# Editing a minibinder against a Skermanella DsrE family protein

The target's only tryptophan lies near its C-terminus, at a site that also includes acidic side chains, prolines and glycine-containing loops. The target is a DsrE family protein from Skermanella, and the binder was a helical miniprotein of 92 residues. Every structure here was predicted and every binding outcome was computed from those structures, so nothing was measured.

Target sequence: MGPAVRRLAAALVLAGAAFGGAGHSPASADTVLASPEPSPEAPRRLLLQLTSSDEKDINNLFYNAVNVQDFYGQDNAEVVIVAFGAGMQALYADVSPVAERVRSLMRYGVAFIGCANTMKTQNRTPADLIPGVEVVTAGVAEIVERQLAGWVYVRP

Starting binder: NEERRRRRLRRRRRLSWRFRRADEDPENQELLEEVLEFLDAIEDYIEEEGVDVHINELLGGEMEPGLTLEQTMQRLEERIIERVEEERRRRQ

The two are predicted to dock like this:
């Protein structure tokens, strides 16, 4: 075995050892992110359904929205809450048991979408909504179309 | 600053999603960018003048489903102009 082959073998060993030993920290047991990882240009896109008027259910939903933003970082997660049926009560400024929490979540980048068909059934107009709430014709259809566009649906 | 950058990112995402069919018409994409630039300039003015207005609150509330991008832009411009004029009067 010539001297040149020994030097090449030594170089490969050193490169491998430096690469293999240099950057790995002990892993903690936590969620493993799917590739590609989220970024401001390609965030995780979460879609949450709000159909309960029960304050405990509403607050639990909001808690999970915050958990997702905290986990990924606000710039790396896009969270949308779609309300219809009984869930619309959370979005009417005059009757919402959680109006301040809705306003707070909107300040932190959570979007709220109401259902115009539900509002008609409940004799409500867009003027009744907490400022900043968006409206679509049918909340269920919005959920369908967003899922078809790659949004991840979760109902906590 | 970081908070302003985050607000602008959220605003861009929200309007881009609402008018995602702008990809079907290049002129609508240009209009969307013009609206976003206008809102950015208004936010800069608000911050420089120290006006306590949350621009995010102007993007919803009374917008109806089915509005075109042009109609939405007109409503936003009208609301922003009114809000800024009200604040200017209050400060005098």
């Amino acid at each position: 075995m010539g001297p040149a082959v020994r030097r090449l073998a030594a170089a490969l060993v050193l490169a491998g050892a430096a690469f293999g030993g240099a950057g790995h920290s002990p892993a903690s047991a936590d969620t493993v992110l799917a590739s590609p990882e989220p970024s401001p240009e390609a965030p995780r896109r979460l879609l949450l359904q709000l159909t309960s008027s029960d304050e405990k259910d509403i607050n639990n939903l909001f808690y999970n929205a915050v958990n997702v933003q905290d986990f990924y970082g606000q710039d790396n997660a896009e969270v949308v809450i779609v309300a219809f049926g009984a869930g619309m009560q959370a979005l009417y400024a005059d009757v919402s048991p959680v109006a301040e929490r809705v306003r707070s979540l909107m300040r932190y980048g959570v979007a709220f979408i109401g259902c115009a068909n539900t509002m008609k059934t409940q004799n409500r107009t867009p003027a009744d909504l907490i400022p900043g709430v968006e409206v679509v014709t049918a909340g269920v259809a919005e959920i369908v179309e967003r899922q078809l566009a790659g949004w991840v649906y979760v109902r906590p | 600053n970081e908070e302003r950058r985050r607000r602008r990112l959220r605003r861009r995402r929200r309007l881009s999603w609402r008018f995602r069919r702008a990809d079907e018409d290049p002129e609508n994409q240009e209009l969307l960018e013009e609206v976003l630039e206008f809102l950015d300039a208004i936010e800069d003015y608000i911050e420089e003048e120290g006006v306590d207005v949350h621009i995010n609150e102007l993007l919803g509330g009374e917008m109806e489903p089915g509005l075109t991008l042009e109609q939405t832009m007109q409503r936003l411009e009208e609301r922003i102009i009114e809000r800024v004029e009200e604040e200017r009067r209050r400060r005098q």

In the starting model, the binder's first helix presented R6, R10, R13, R14 and W17 to the target, while a binder loop lay along the target's V133 to V136. Each trial edited the binder and was compared with the baseline, the best design up to that point.

## Trial 1: E62->R/E64->D

In the binder's loop, E62 grazed the target's P126, and E64 had no steady contact. With these edits, the target was predicted to find the binder a looser partner. No reliable pose emerged, and such sparse original contacts did not explain why.

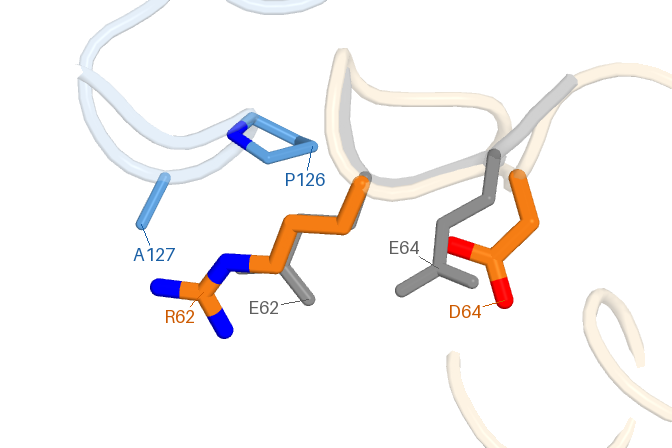
E62->R/E64->D with the target's P126 and A127; close-ups show old side chains in gray, new ones in orange and target residues in blue. In every panel, a dashed line is a polar contact in that particular model; a bond that most other predictions lack is treated as absent in the text.

## Trial 2: L9->F/E57->R

L9 in helix 1 brushed the target's D75, and E57 in helix 3 lay lightly against its P131 and G132. The predicted verdict for binding was impairment. The variant could not be placed confidently, and either the added bulk or the reversed charge may have contributed.

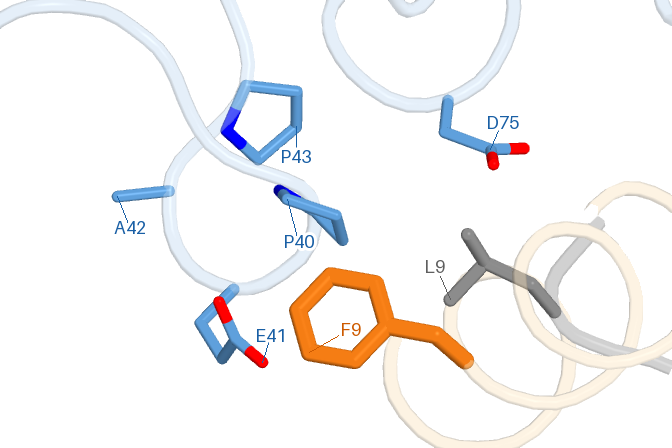
L9->F, overlaid on the earlier pose, with the target's P40, P43 and D75.

## Trial 3: R14->K/G60->K

R14 in helix 1 formed a salt bridge with the target's E134 and hydrogen-bonded to its G132 backbone. Loop residue G60 skimmed the target's G132 and V133. Computed binding decreased, with no dependable pose. Lysine keeps the charge but lacks arginine's broad hydrogen-bonding group, and a side chain at 60 may also have crowded the loop.

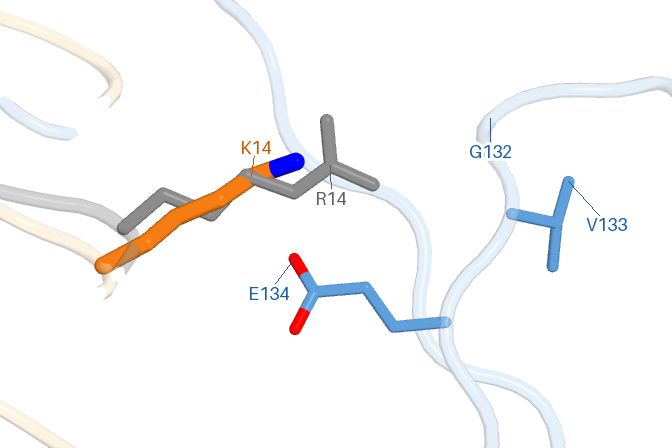
R14->K with the target's G132, V133 and E134.

## Trial 4: R13->M/E62->R

R13 in helix 1 hydrogen-bonded to the target's backbone at P40 and D75 and rested against its P43 and E78. E62 just reached the target's P126. The variant looked like a worse binder than the baseline in the prediction, and its placement was uncertain. Methionine cannot donate those hydrogen bonds, although E62->R had also been part of the earlier setback.

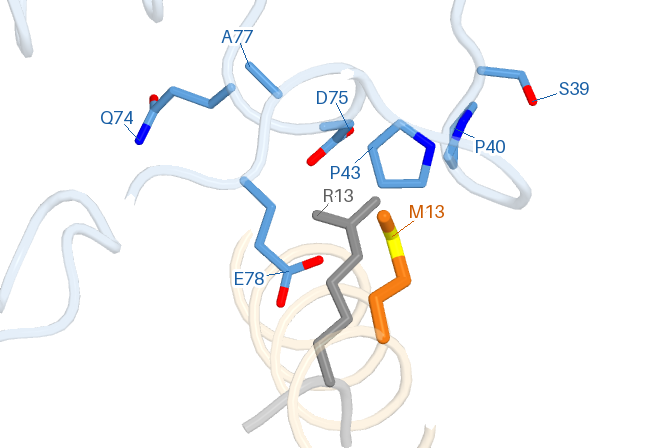
R13->M, overlaid on the earlier pose, with the target's P40, P43, D75 and E78.

## Trial 5: P65->E/E82->D

Loop residue P65 sat against the target's V135 and V136, while E82 in helix 4 made no lasting contact. Predicted affinity declined from the baseline, and no convincing complex formed. Exchanging a rigid, nonpolar ring for a flexible acid plausibly suited the valines poorly.

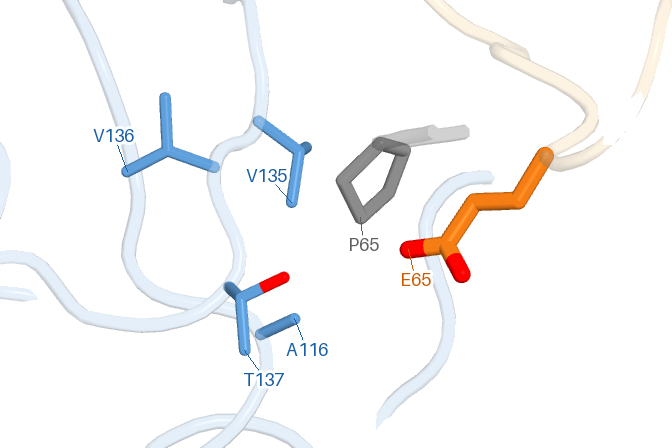
P65->E, overlaid on the earlier pose, with the target's V135 and V136.

## Trial 6: R6->Q/N56->R

R6 in helix 1 made a salt bridge with the target's D75, and N56 in helix 3 grazed its M106. The model flagged the pair as probably looser than the baseline. The pose was unresolved, but neutral glutamine could not have preserved the charge pairing, which may have mattered.

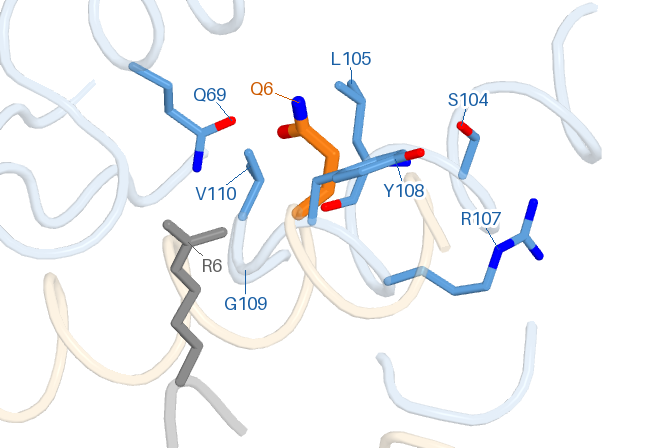
R6->Q, overlaid on the earlier pose, with the target's R107, Y108 and G109.

## Trial 7: R14->M/E57->F

R14 engaged the target's G132 backbone and E134, and E57 brushed its P131 and G132. Once edited, the binder was expected to be a looser partner for the target. It had no trustworthy pose. Methionine offers length without charge or hydrogen-bond donors, a likely handicap beside the target's E134, though the new phenylalanine could have shared the blame.

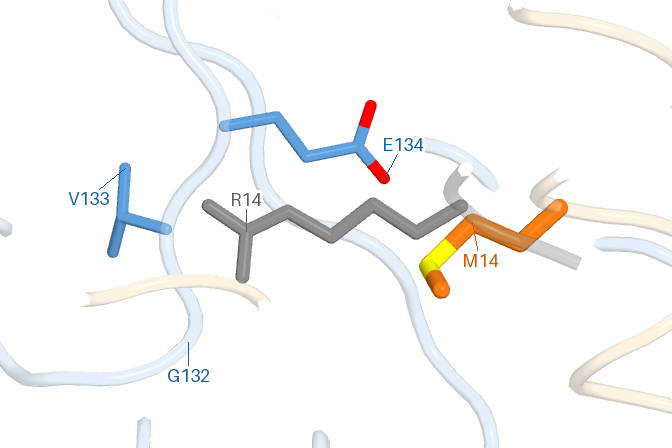
R14->M with the target's G132, V133 and E134.

## Trial 8: R6->E/R13->K

R6 paired with the target's D75, and R13 bridged the backbone of its P40 and D75. The computed verdict was impaired binding, without a settled pose. Glutamate would have faced a like charge, and lysine may have been unable to span both backbone sites.

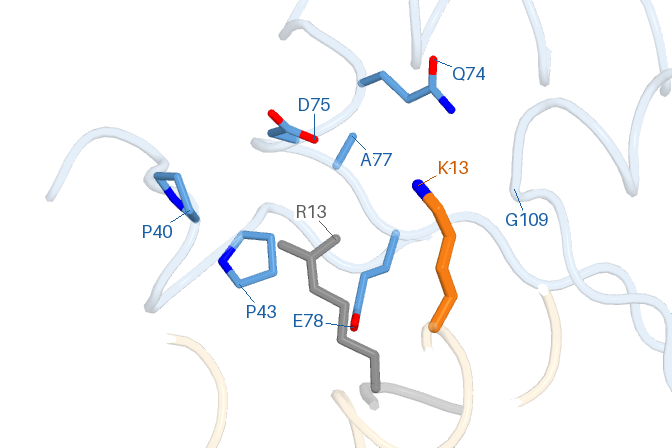
R13->K with the target's P40, P43, D75 and E78.

## Trial 9: L9->K/W17->T

L9 lightly met the target's D75. W17, also in helix 1, lay against the target's R146, A149 and W151 and hydrogen-bonded to its E142. The predicted change in binding was a decrease. No firm pose was found, and threonine was probably too small to cover the surface the indole had occupied.

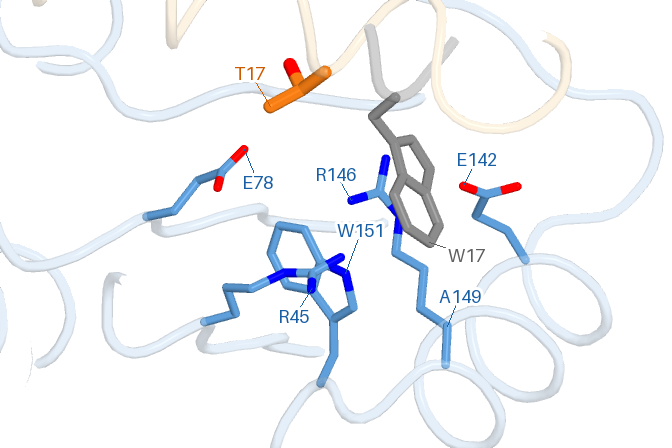
W17->T, overlaid on the earlier pose, with the target's E142, R146, A149 and W151.

## Trial 10: E62->P/Q71->E

E62 made only its glancing contact with the target's P126, and Q71 in helix 4 had no steady partner. The modelled variant looked like a better binder, and both edits entered the baseline.

The pose shifted, leaving P62 brushing the target's V135 and E71 still unengaged. The binder's R10 gained a salt bridge with the target's D75 but lost its contacts with R107 and G109. The binder's L9 and H54 reached the target's P40 and R107 respectively, while P65 left V135. Proline may have stiffened the loop, but neither edit was tested alone.

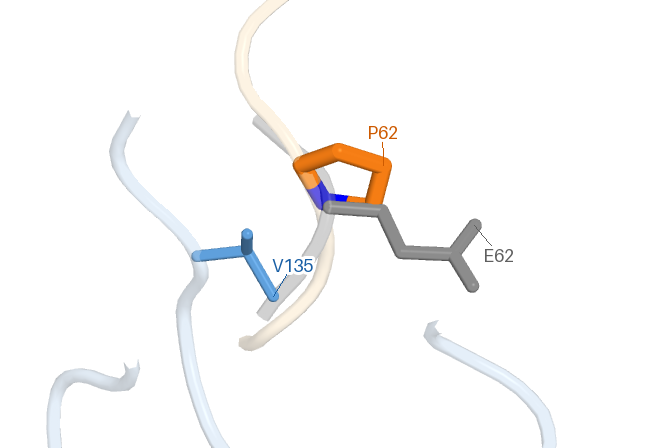
E62->P with the target's V135, the old binder overlaid on the new pose.

## Trial 11: E2->R/M63->V

E2 in helix 1 had no stable contact, and loop residue M63 grazed the target's V135. Affinity was computed to fall below the baseline. Neither new side chain held a contact, and the binder's R83 left the target's P131. Shorter, branched valine may have supported the loop less well.

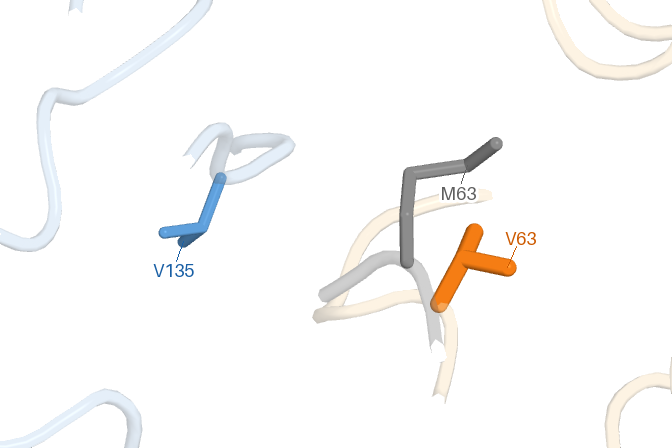
M63->V with the target's V135.

## Trial 12: N56->F/P62->T

N56 by then hydrogen-bonded to the target's M106 backbone, and P62 brushed its V135. The prediction marked this pair as probably looser than the baseline.

F56 only skimmed the target's M106 and G132, and T62 made no steady contact. The binder's G61 lost its backbone hydrogen bond to the target's V133. The binder's R10 traded its salt bridge with D75 for a hydrogen bond to the target's Q74, and its E2 came near that same aspartate. Losing a polar side chain and a rigid one may have unsettled this region.

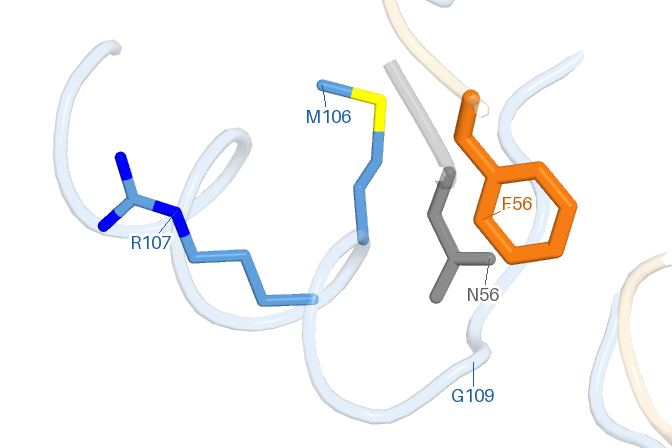
N56->F with the target's M106, R107 and G109.

## Trial 13: R14->K/R18->Q

R14 still bonded to the target's G132 backbone and E134, and R18, a helical turn away, rested against that glutamate. With both replaced, the target was predicted to find a far looser partner. No credible pose remained. Removing both arginines probably left the acid poorly matched, consistent with the earlier edits at 14.

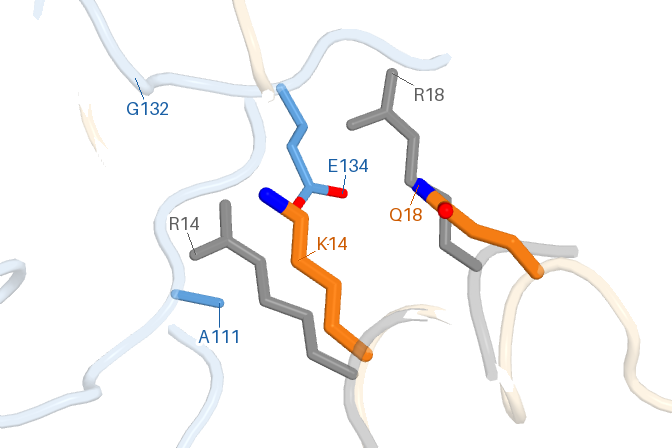
R14->K/R18->Q with the target's A111, G132 and E134.

## Trial 14: R10->F/E24->K

R10 lay against the target's Q74 and formed a salt bridge with its D75, while loop residue E24 had no regular contact. The predicted verdict was improvement, and both edits were carried forward.

F10 settled against the target's G109 and V110, and K24 remained unengaged. The binder's L9 moved from the target's P40 to D75, and its R14 reached the target's A111, while R6 lost its packing against D75. A flat ring plausibly suited the surface exposed by glycine, although a contribution from K24 could not be excluded.

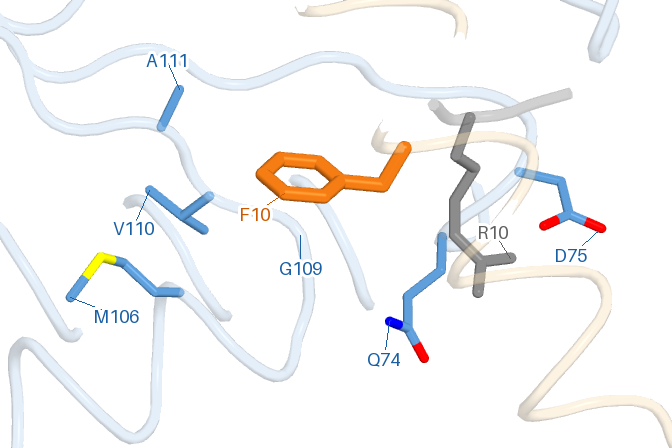
R10->F with the target's Q74, D75, G109 and V110.

## Trial 15: S16->R/V35->F

Neither S16 in helix 1 nor V35 in helix 2 steadily touched the target. Computed binding increased, and the variant became the baseline.

The new side chains made no steady target contacts either, but the pose shifted. The binder's F10 gained the target's Q74, while R14, H54 and N56 lost contacts with the target's A111, R107 and M106 respectively. These changes did not clearly explain the gain, which may have come through the binder's own fold.

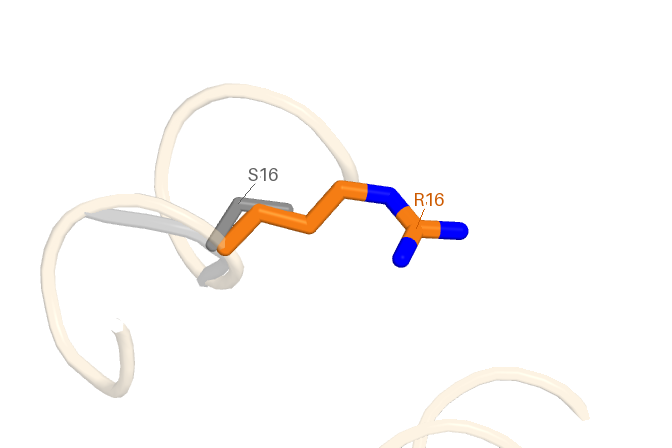
S16->R, with no target residue close enough to be drawn.

## Trial 16: F10->L/G60->A

F10 covered the target's Q74, Y108 and G109, and G60 skimmed its G132 and V133. In the model, the variant looked like a much worse binder than the baseline.

L10 retained only the target's G109, and A60 pressed against its G132. The pose shifted, with the binder's R18 losing its salt bridge to the target's E134 and both R14 and R18 losing packing there. Leucine may have covered too little surface, or alanine's methyl may have displaced the loop.

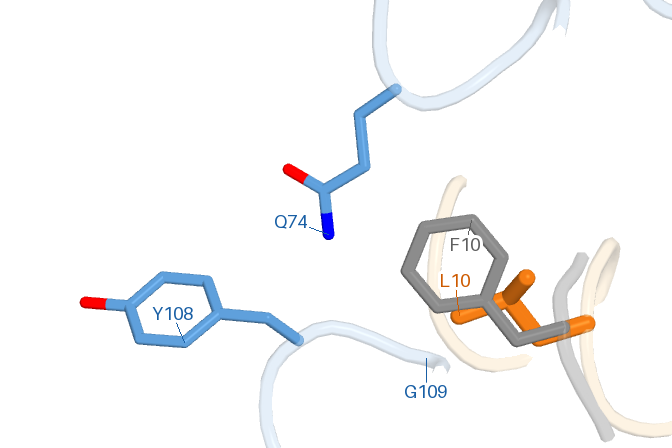
F10->L with the target's Q74, Y108 and G109.

## What this target wants from a binder

The best design came from trial 15 and carried R10->F/S16->R/E24->K/V35->F/E62->P/Q71->E. It was predicted to bind far better than the start, with a confidently modelled interface.

Final binder: NEERRRRRLFRRRRLRWRFRRADKDPENQELLEEFLEFLDAIEDYIEEEGVDVHINELLGGPMEPGLTLEETMQRLEERIIERVEEERRRRQ

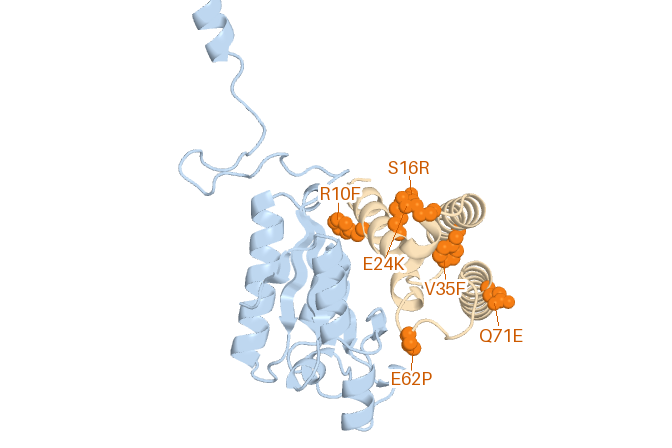
The whole final complex, with the target in pale blue, the binder in pale orange and side chains that differ from the start as orange spheres.

The predictions favored a first helix combining arginines with aromatic rings. The binder's R5 and R6 paired with the target's D75, against which L9 also packed. Its R13 bonded to the backbone of the target's P40 and D75, and its R14 and R18 paired with the target's E134. Phenylalanine at binder position 10 covered the target's Q74, Y108 and G109, while tryptophan at 17 covered its R146, A149 and W151.

Alongside that helix, the models favored close backbone contact, with the binder's E57 and G61 hydrogen-bonding to the target's G132 and V133. Glycine at 60 and proline at 62 accompanied this arrangement, the proline resting on the target's P126 and V135.

The predictions argued against replacing the arginines at 6, 13 and 14, even with lysine at the latter two. They also disfavored shrinking the aromatics, adding a side chain at 60, or putting arginine or threonine at 62. Because every trial paired two edits, each single-position preference remained an inference.